Biochemist: The site on this Geobacteraceae polyketide cyclase mixes acidic side chains with greasy ones. How does a binder cover the hydrophobic surface without leaving those charges stranded?

The target sequence is MLTTSLKTVVHAQLDTVWNLLLDRIEHPQLYDSRVNESRVLERFPDGVIREMRMDGLLIRERITVEDEHWTIHSELLEHPDYVGTIDTQVLGTSTQNPMAPLHLDIKLMLEMKEGHREGTVRPDQFLEDSFNDELERIKRKAEELEKVA

The starting minibinder, 63 residues long, is MSEEEIAELLEKLEEALRKRPELFAEFQARALRDAIEAFRKGEEIVGYRIKALRRKLEKVEAQ

This is the structural model for those sequences.
Amino acid sequence: MLTTSLKTVVHAQLDTVWNLLLDRIEHPQLYDSRVNESRVLERFPDGVIREMRMDGLLIRERITVEDEHWTIHSELLEHPDYVGTIDTQVLGTSTQNPMAPLHLDIKLMLEMKEGHREGTVRPDQFLEDSFNDELERIKRKAEELEKVA
Amino acid sequence: MSEEEIAELLEKLEEALRKRPELFAEFQARALRDAIEAFRKGEEIVGYRIKALRRKLEKVEAQ
Repeated sequence: MLTTSLKTVVHAQLDTVWNLLLDRIEHPQLYDSRVNESRVLERFPDGVIREMRMDGLLIRERITVEDEHWTIHSELLEHPDYVGTIDTQVLGTSTQNPMAPLHLDIKLMLEMKEGHREGTVRPDQFLEDSFNDELERIKRKAEELEKVA
Repeated sequence: MSEEEIAELLEKLEEALRKRPELFAEFQARALRDAIEAFRKGEEIVGYRIKALRRKLEKVEAQ
């Protein structure tokens, strides 16, 4: 099982960061250039089932939004290589020090489904790099929006 | 949240966007327009979107 946490510091208000994360649910192609298309298949009171194509591969997720913990939970329903969950959380939401930055955390809890389709090159490293790129993009978008406030 | 309450929320936000567009980032304006379109078609608006729109209205009205 791949269990890892990816984190970045974000110099923006919680409302800005959170709303970008919500936008990413329905428009992941704006946050990851490998996403070719995306659509919402089903809607629930607290989330969605989303389908997208990433580098031509089909990914389907059940996404649950936990507003009380500033967390977006994703369960992989269909993925070519992995099963498990991806949690995205905003941390540092205390108001004690308004100058303290927020942290954006992605926690991966994934397993490779069956034997690897290719050689044994570290596929978890490519996955982590992809999520780190997405974190950086969200960070940049949030900080750019705060420059005009 | 009742259908009537959602309609009022969207109407107030649409007015706010028209009067004070500088308070909305482009992606926020898109989210509002998408919600209005869904509501007009009788489609369900997911709960986290309704909550986000309500928080936005509170912020706009505080300014």

Structural biologist: We can ask that change by change, comparing each trial with the current lead, initially the starting design. Every structure and outcome here is computed, and none has been measured.

Biochemist: The first trial is R30Y+V46N+Y48V. Binder R30 forms a salt bridge with target D23, and binder V46 rests on target R43. Binder Y48 lies against target L22, I25, G47 and V65 and hydrogen-bonds to E26. Would the variant bind less well?

Structural biologist: Yes, far less well by prediction, with no reliable pose. Losing a charge pair and a large ring probably costs a lot, though the changes cannot be separated.

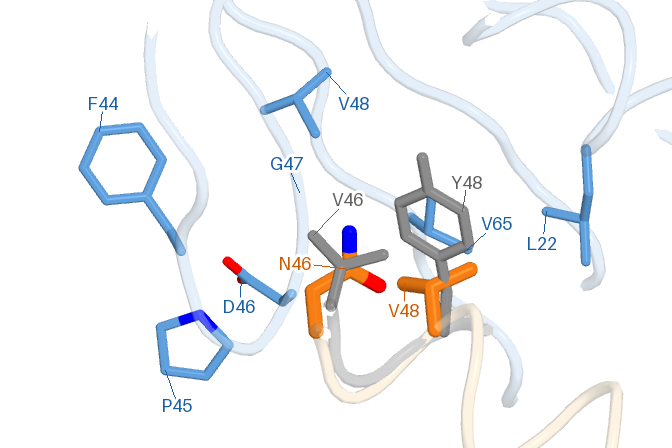
Y48V and V46N overlaid on the earlier pose near target L22, P45 and V65, with old side chains gray, new ones orange and target residues blue. The close-ups each come from a single predicted structure, whose polar contacts are dashed; only those that persist from model to model count as bonds in the text.

Biochemist: In F27N+Q28E+G47N, binder F27 starts against target N19, L20, D23 and L145, binder Q28 grazes target D15, and binder G47 shares a backbone hydrogen bond with target P45. Does binding weaken or strengthen?

Structural biologist: It is predicted to strengthen, and this becomes the current lead. Binder N27 keeps target L20 and D23, while binder A25 reaches target L145. Binder N47 adds packing and another hydrogen bond to target P45. A less crowded fit may help, but this trial isolates nothing.

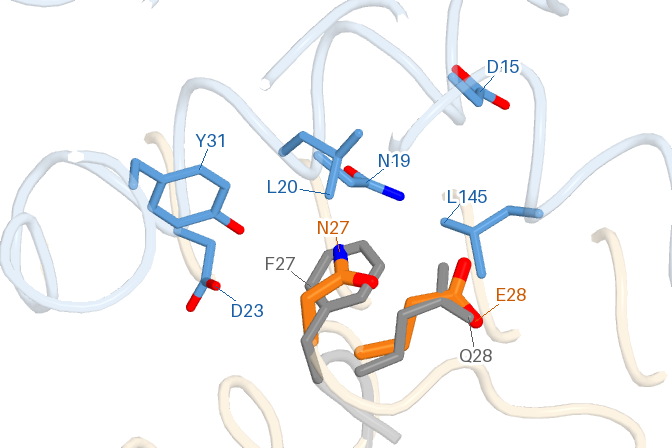
F27N and Q28E beside target D15, N19, L20, D23 and L145.

Biochemist: Binder E28 only brushes target N19. Does E28D damage binding?

Structural biologist: It does; predicted binding suffers. Aspartate brushes the same residue, so contacts don't explain it. Its poorer helix propensity might matter in the binder's second helix.

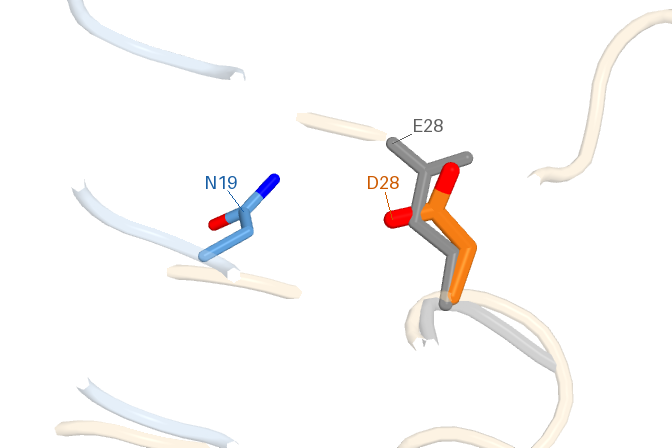
E28D beside target N19.

Biochemist: Binder N27 sits against target L20 and D23. How would binding shift with N27V?

Structural biologist: It is expected to stay level, so the lead stands. Valine keeps both contacts and adds target N19, while binder A25 leaves target L145. The amide seems dispensable.

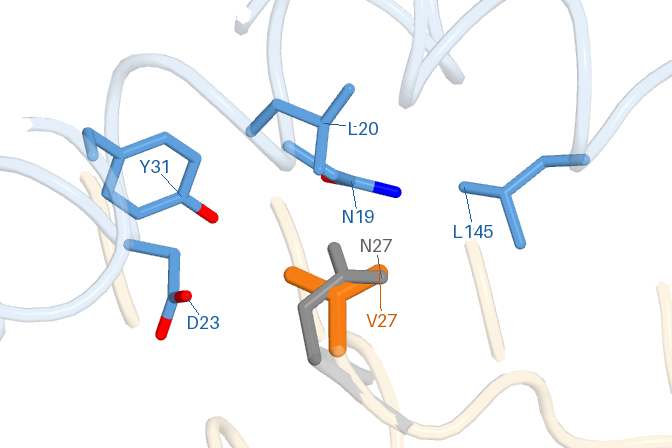
N27V among target N19, L20 and D23.

Biochemist: Take N27D+E44N+R55A. Binder N27 touches target L20 and D23, binder E44 skims target R43, F44 and P45, and binder R55 skims target W18 and D67. Tighter or looser?

Structural biologist: Looser, as modelled. Binder D27 keeps the same neighbours, N44 just reaches target R43, and binder A55 has no lasting partner. A carboxylate beside target D23 could be repelled, though the other changes may contribute.

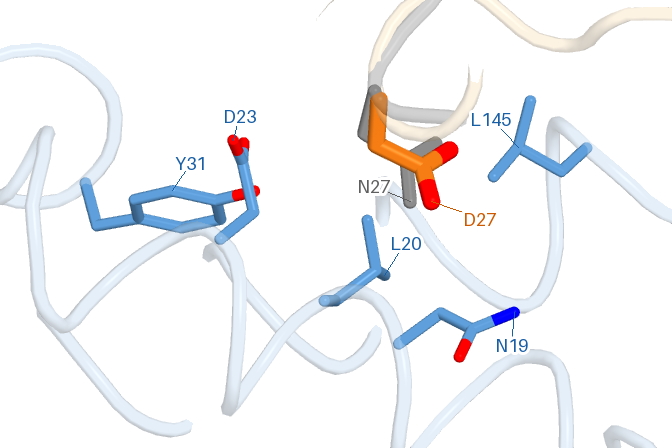
N27D near target L20 and D23.

Biochemist: With R30P+R55H+K59V, we replace binder R30, which pairs with target D23 and leans on H27; binder R55, grazing target W18 and D67; and binder K59, paired with target D15. Would that bind less well?

Structural biologist: Yes, the prediction is much poorer, with no trustworthy pose. Two salt bridges lose their basic partners and proline enters a helix; either could be responsible.

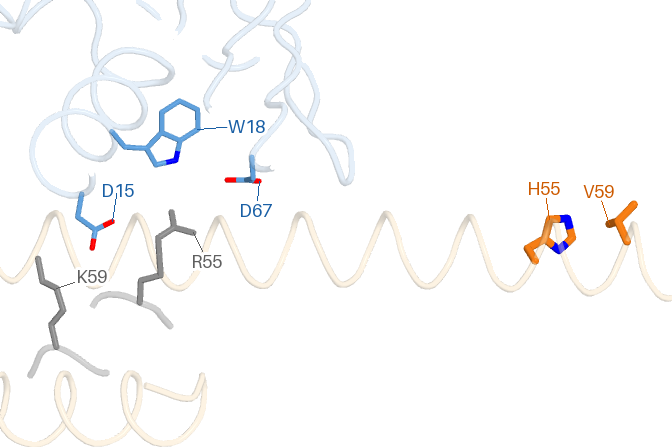
R55H and K59V overlaid on the earlier pose, with target D15, W18 and D67.

Biochemist: Does K59R alone, at that salt bridge to target D15, weaken or strengthen binding?

Structural biologist: Neither; computed binding is steady, and the lead keeps lysine. Arginine preserves the bridge and also packs against target D15, suggesting that either positive side chain serves.

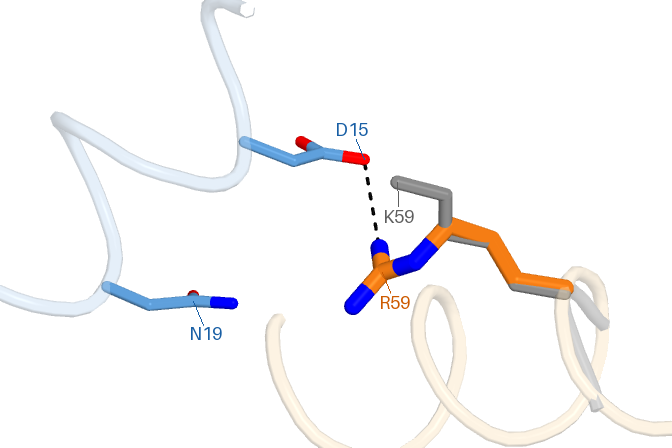
K59R beside target D15 and N19.

Biochemist: Consider N27H+R30S+R55L. Binder N27 meets target L20 and D23, binder R30 meets target D23 and H27, and binder R55 lightly touches target W18 and D67. Is binding damaged?

Structural biologist: Severely, in the prediction, and no dependable pose emerges. Serine cannot replace arginine's charge pairing with target D23, which is one plausible cause among the three changes.

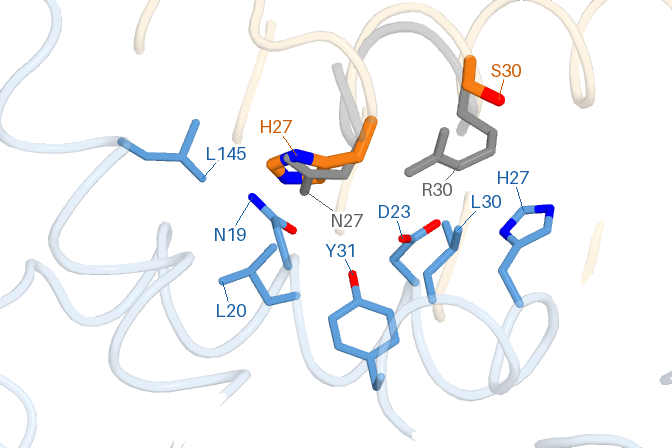
N27H and R30S with target L20, D23, H27 and L30.

Biochemist: How would binding shift with N27F, restoring the original residue where asparagine touches target L20 and D23?

Structural biologist: It is predicted to weaken sharply. The ring touches those plus target N19 and L145, while binder A25 loses target L145. Valine lost that contact harmlessly, so I suspect the ring's bulk fits badly, despite touching more.

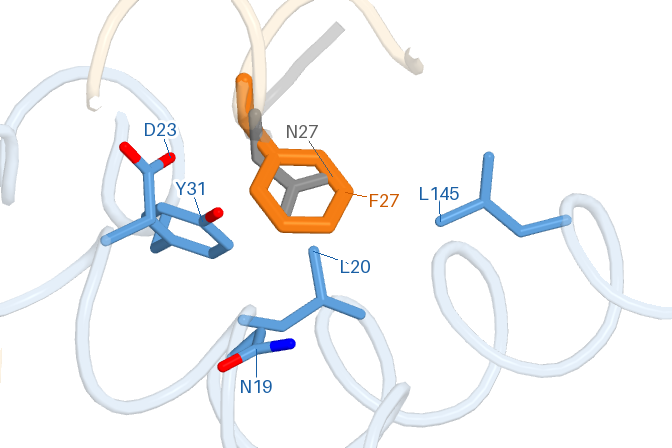
N27F among target N19, L20, D23 and L145.

Biochemist: Binder N47 packs against target P45 and hydrogen-bonds to it through both backbone and side chain. Does N47F bind more tightly or more loosely?

Structural biologist: Neither; it is modelled about the same and isn't kept. The backbone bond and packing survive, so the side-chain bond appears optional. Elsewhere, binder R55 gains a bridge to target D67, and binder K59 loses its bridge to target D15.

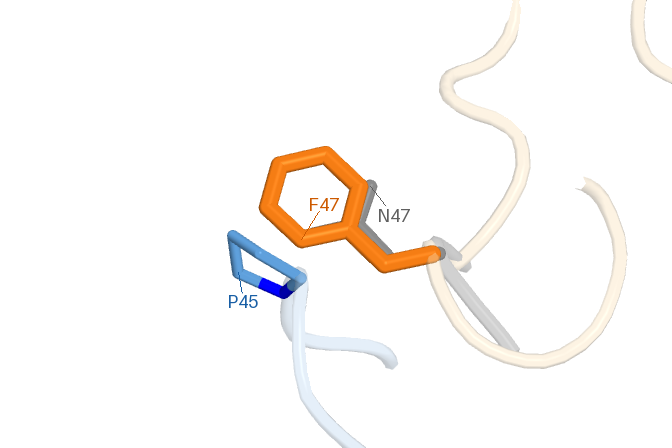
N47F beside target P45.

Biochemist: Binder K51 lies against target D67 in a salt bridge. Would K51R bind less well?

Structural biologist: No, about as well by prediction, and the lead is unchanged. Arginine bridges both target D46 and D67, while binder N47 loses its side-chain bond to target P45. Keeping the positive charge may be enough.

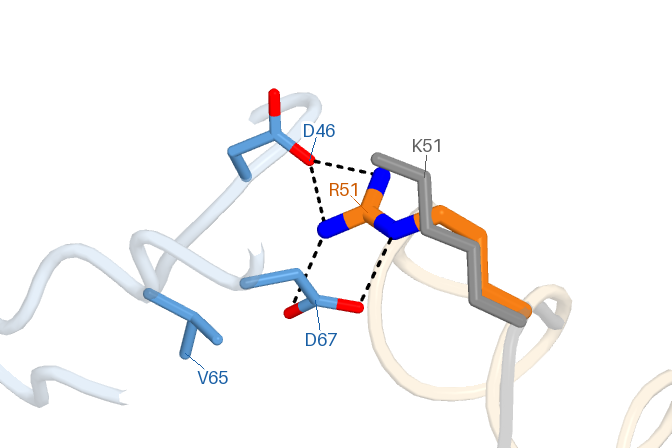
K51R with target D46, V65 and D67.

Biochemist: Next is A25K+R30E+R49Y. Binder A25 touches target L145, binder R30 engages target D23 and H27, and binder R49 pairs with target E26. Weaker or stronger?

Structural biologist: Much weaker, as computed, without a credible pose. Glutamate would face target D23, and target E26 would lose its counter-charge. That mismatch is a likely cause, though the lysine could also interfere.

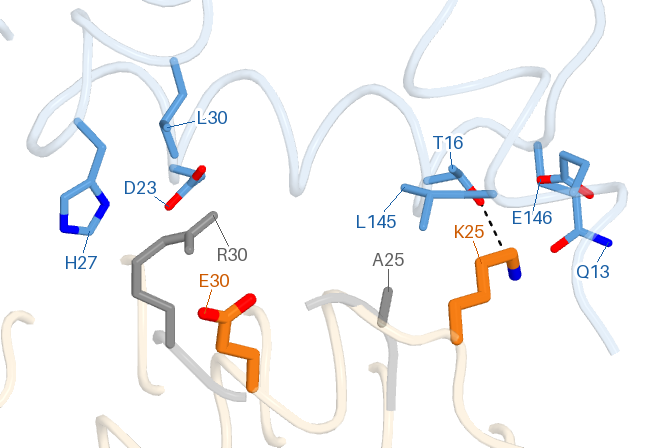
A25K and R30E with target D23, H27 and L145.

Biochemist: In I36V+E44V+K59R, binder I36 has no regular target contact, binder E44 skims target R43, F44 and P45, and binder K59 pairs with target D15. Does this harm binding?

Structural biologist: It doesn't; predicted binding is stable, and the lead stays. Binder V44 rests on target R43, and binder R59 holds the bridge to target D15. These changes probably leave the main interactions intact.

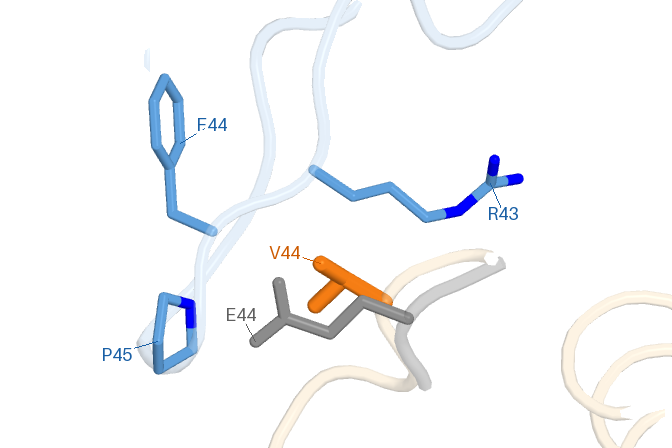
E44V near target R43, F44 and P45.

Biochemist: Binder A38, in the second helix, makes no persistent contact with the target. How would binding shift with A38V?

Structural biologist: It is expected to strengthen, making this the current lead. Valine reaches target R43, and binder V46 gains contact with target G47. The extra methyl groups plausibly fill a gap and settle the neighbouring loop.

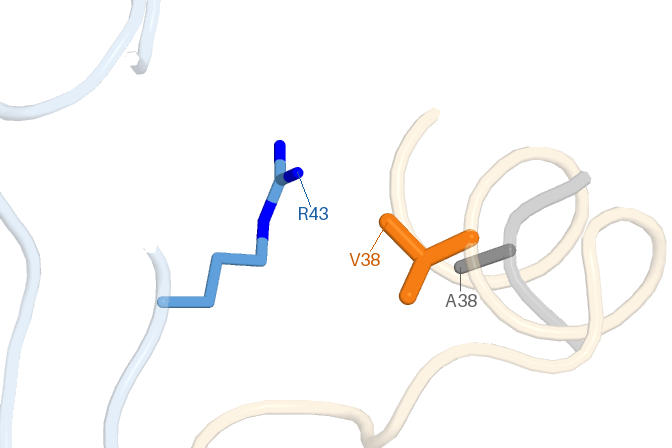
A38V beside target R43.

Biochemist: Now D34I+E44D+R55Y. In this lead, binder D34 hydrogen-bonds to target H27 but sits near the like charge of target E26. Binder E44 grazes target R43, and binder R55 pairs with target D15. Tighter or looser?

Structural biologist: Far looser in the model. Binder I34 packs against target E26 and H27, binder D44 has no steady partner, and binder Y55 lies on target D15. Several packing contacts elsewhere disappear. Covering acids while removing polar bonds may outweigh any relief from repulsion, though no change is isolated.

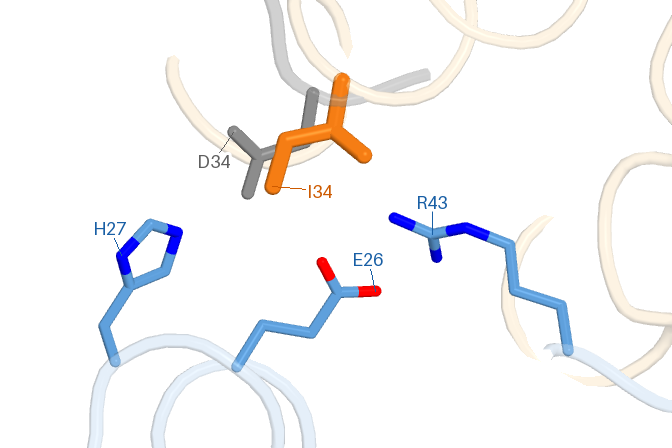
D34I with target E26, H27 and R43.

Biochemist: Binder V46, in the loop before the third helix, nestles against target R43 and G47. Would V46L bind less well?

Structural biologist: Yes, predicted binding falls steeply. The pose shifts, leucine finds no stable contact, and binder V38 loses target R43. The space apparently suits valine's shape but not a longer side chain.

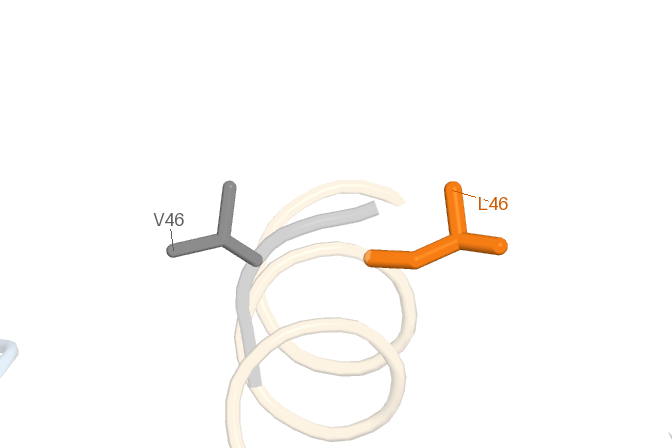
V46L, with the earlier binder overlaid on the variant's pose.

Biochemist: For R30E+N47W+Y48W, binder R30 pairs with target D23 and touches H27 and L30, binder N47 bonds to target P45, and binder Y48 covers target L22, I25 and V65. Does binding weaken or strengthen?

Structural biologist: It weakens greatly in the prediction, leaving no convincing pose. Repulsion from target D23 and crowding by the tryptophans are both possible causes.

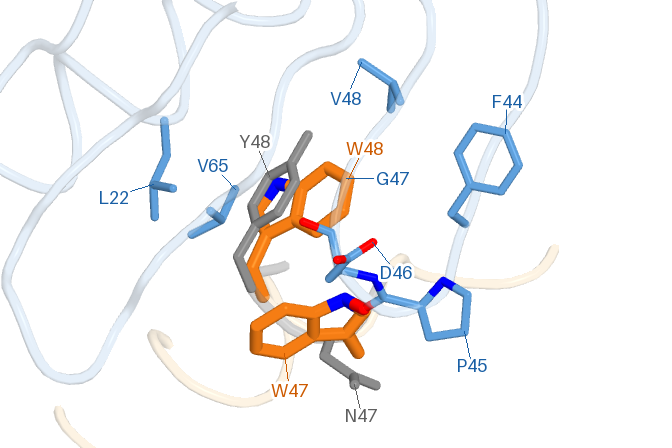
Y48W and N47W near target L22, P45 and V65.

Biochemist: Which design comes out best overall?

Structural biologist: The one carrying F27N+Q28E+A38V+G47N. It is predicted to bind better than the start, with a confidently modelled interface.

Its sequence is MSEEEIAELLEKLEEALRKRPELFAENEARALRDAIEVFRKGEEIVNYRIKALRRKLEKVEAQ

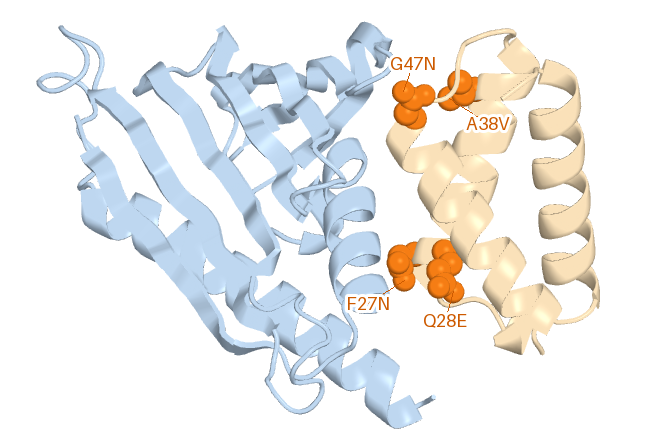
The final complex, with the target pale blue, the binder pale orange and side chains that differ from the start as orange spheres.

Biochemist: So what does this target want from a binder?

Structural biologist: The predictions favor positive side chains facing its acids: binder R30 at target D23, binder R49 at target E26, binder K51 at target D67, and binder R55 and K59 at target D15. Lysine or arginine serves at 51 and 59. Binder Y48 covers the hydrophobic patch of target L22, I25 and V65. Every trial replacing binder R30 or Y48 fares far worse, although always alongside other changes.

The clearest single-change evidence concerns size. On the binder, the predictions favor compact asparagine or valine at 27, valines at 38 and 46 against target R43, and glutamate over aspartate at 28. Binder position 47 holds target P45 through its backbone and accepts asparagine or phenylalanine. The predictions argue against phenylalanine at 27 and leucine at 46 and, less directly, against placing acids beside target D23 or stripping away the binder's salt bridges.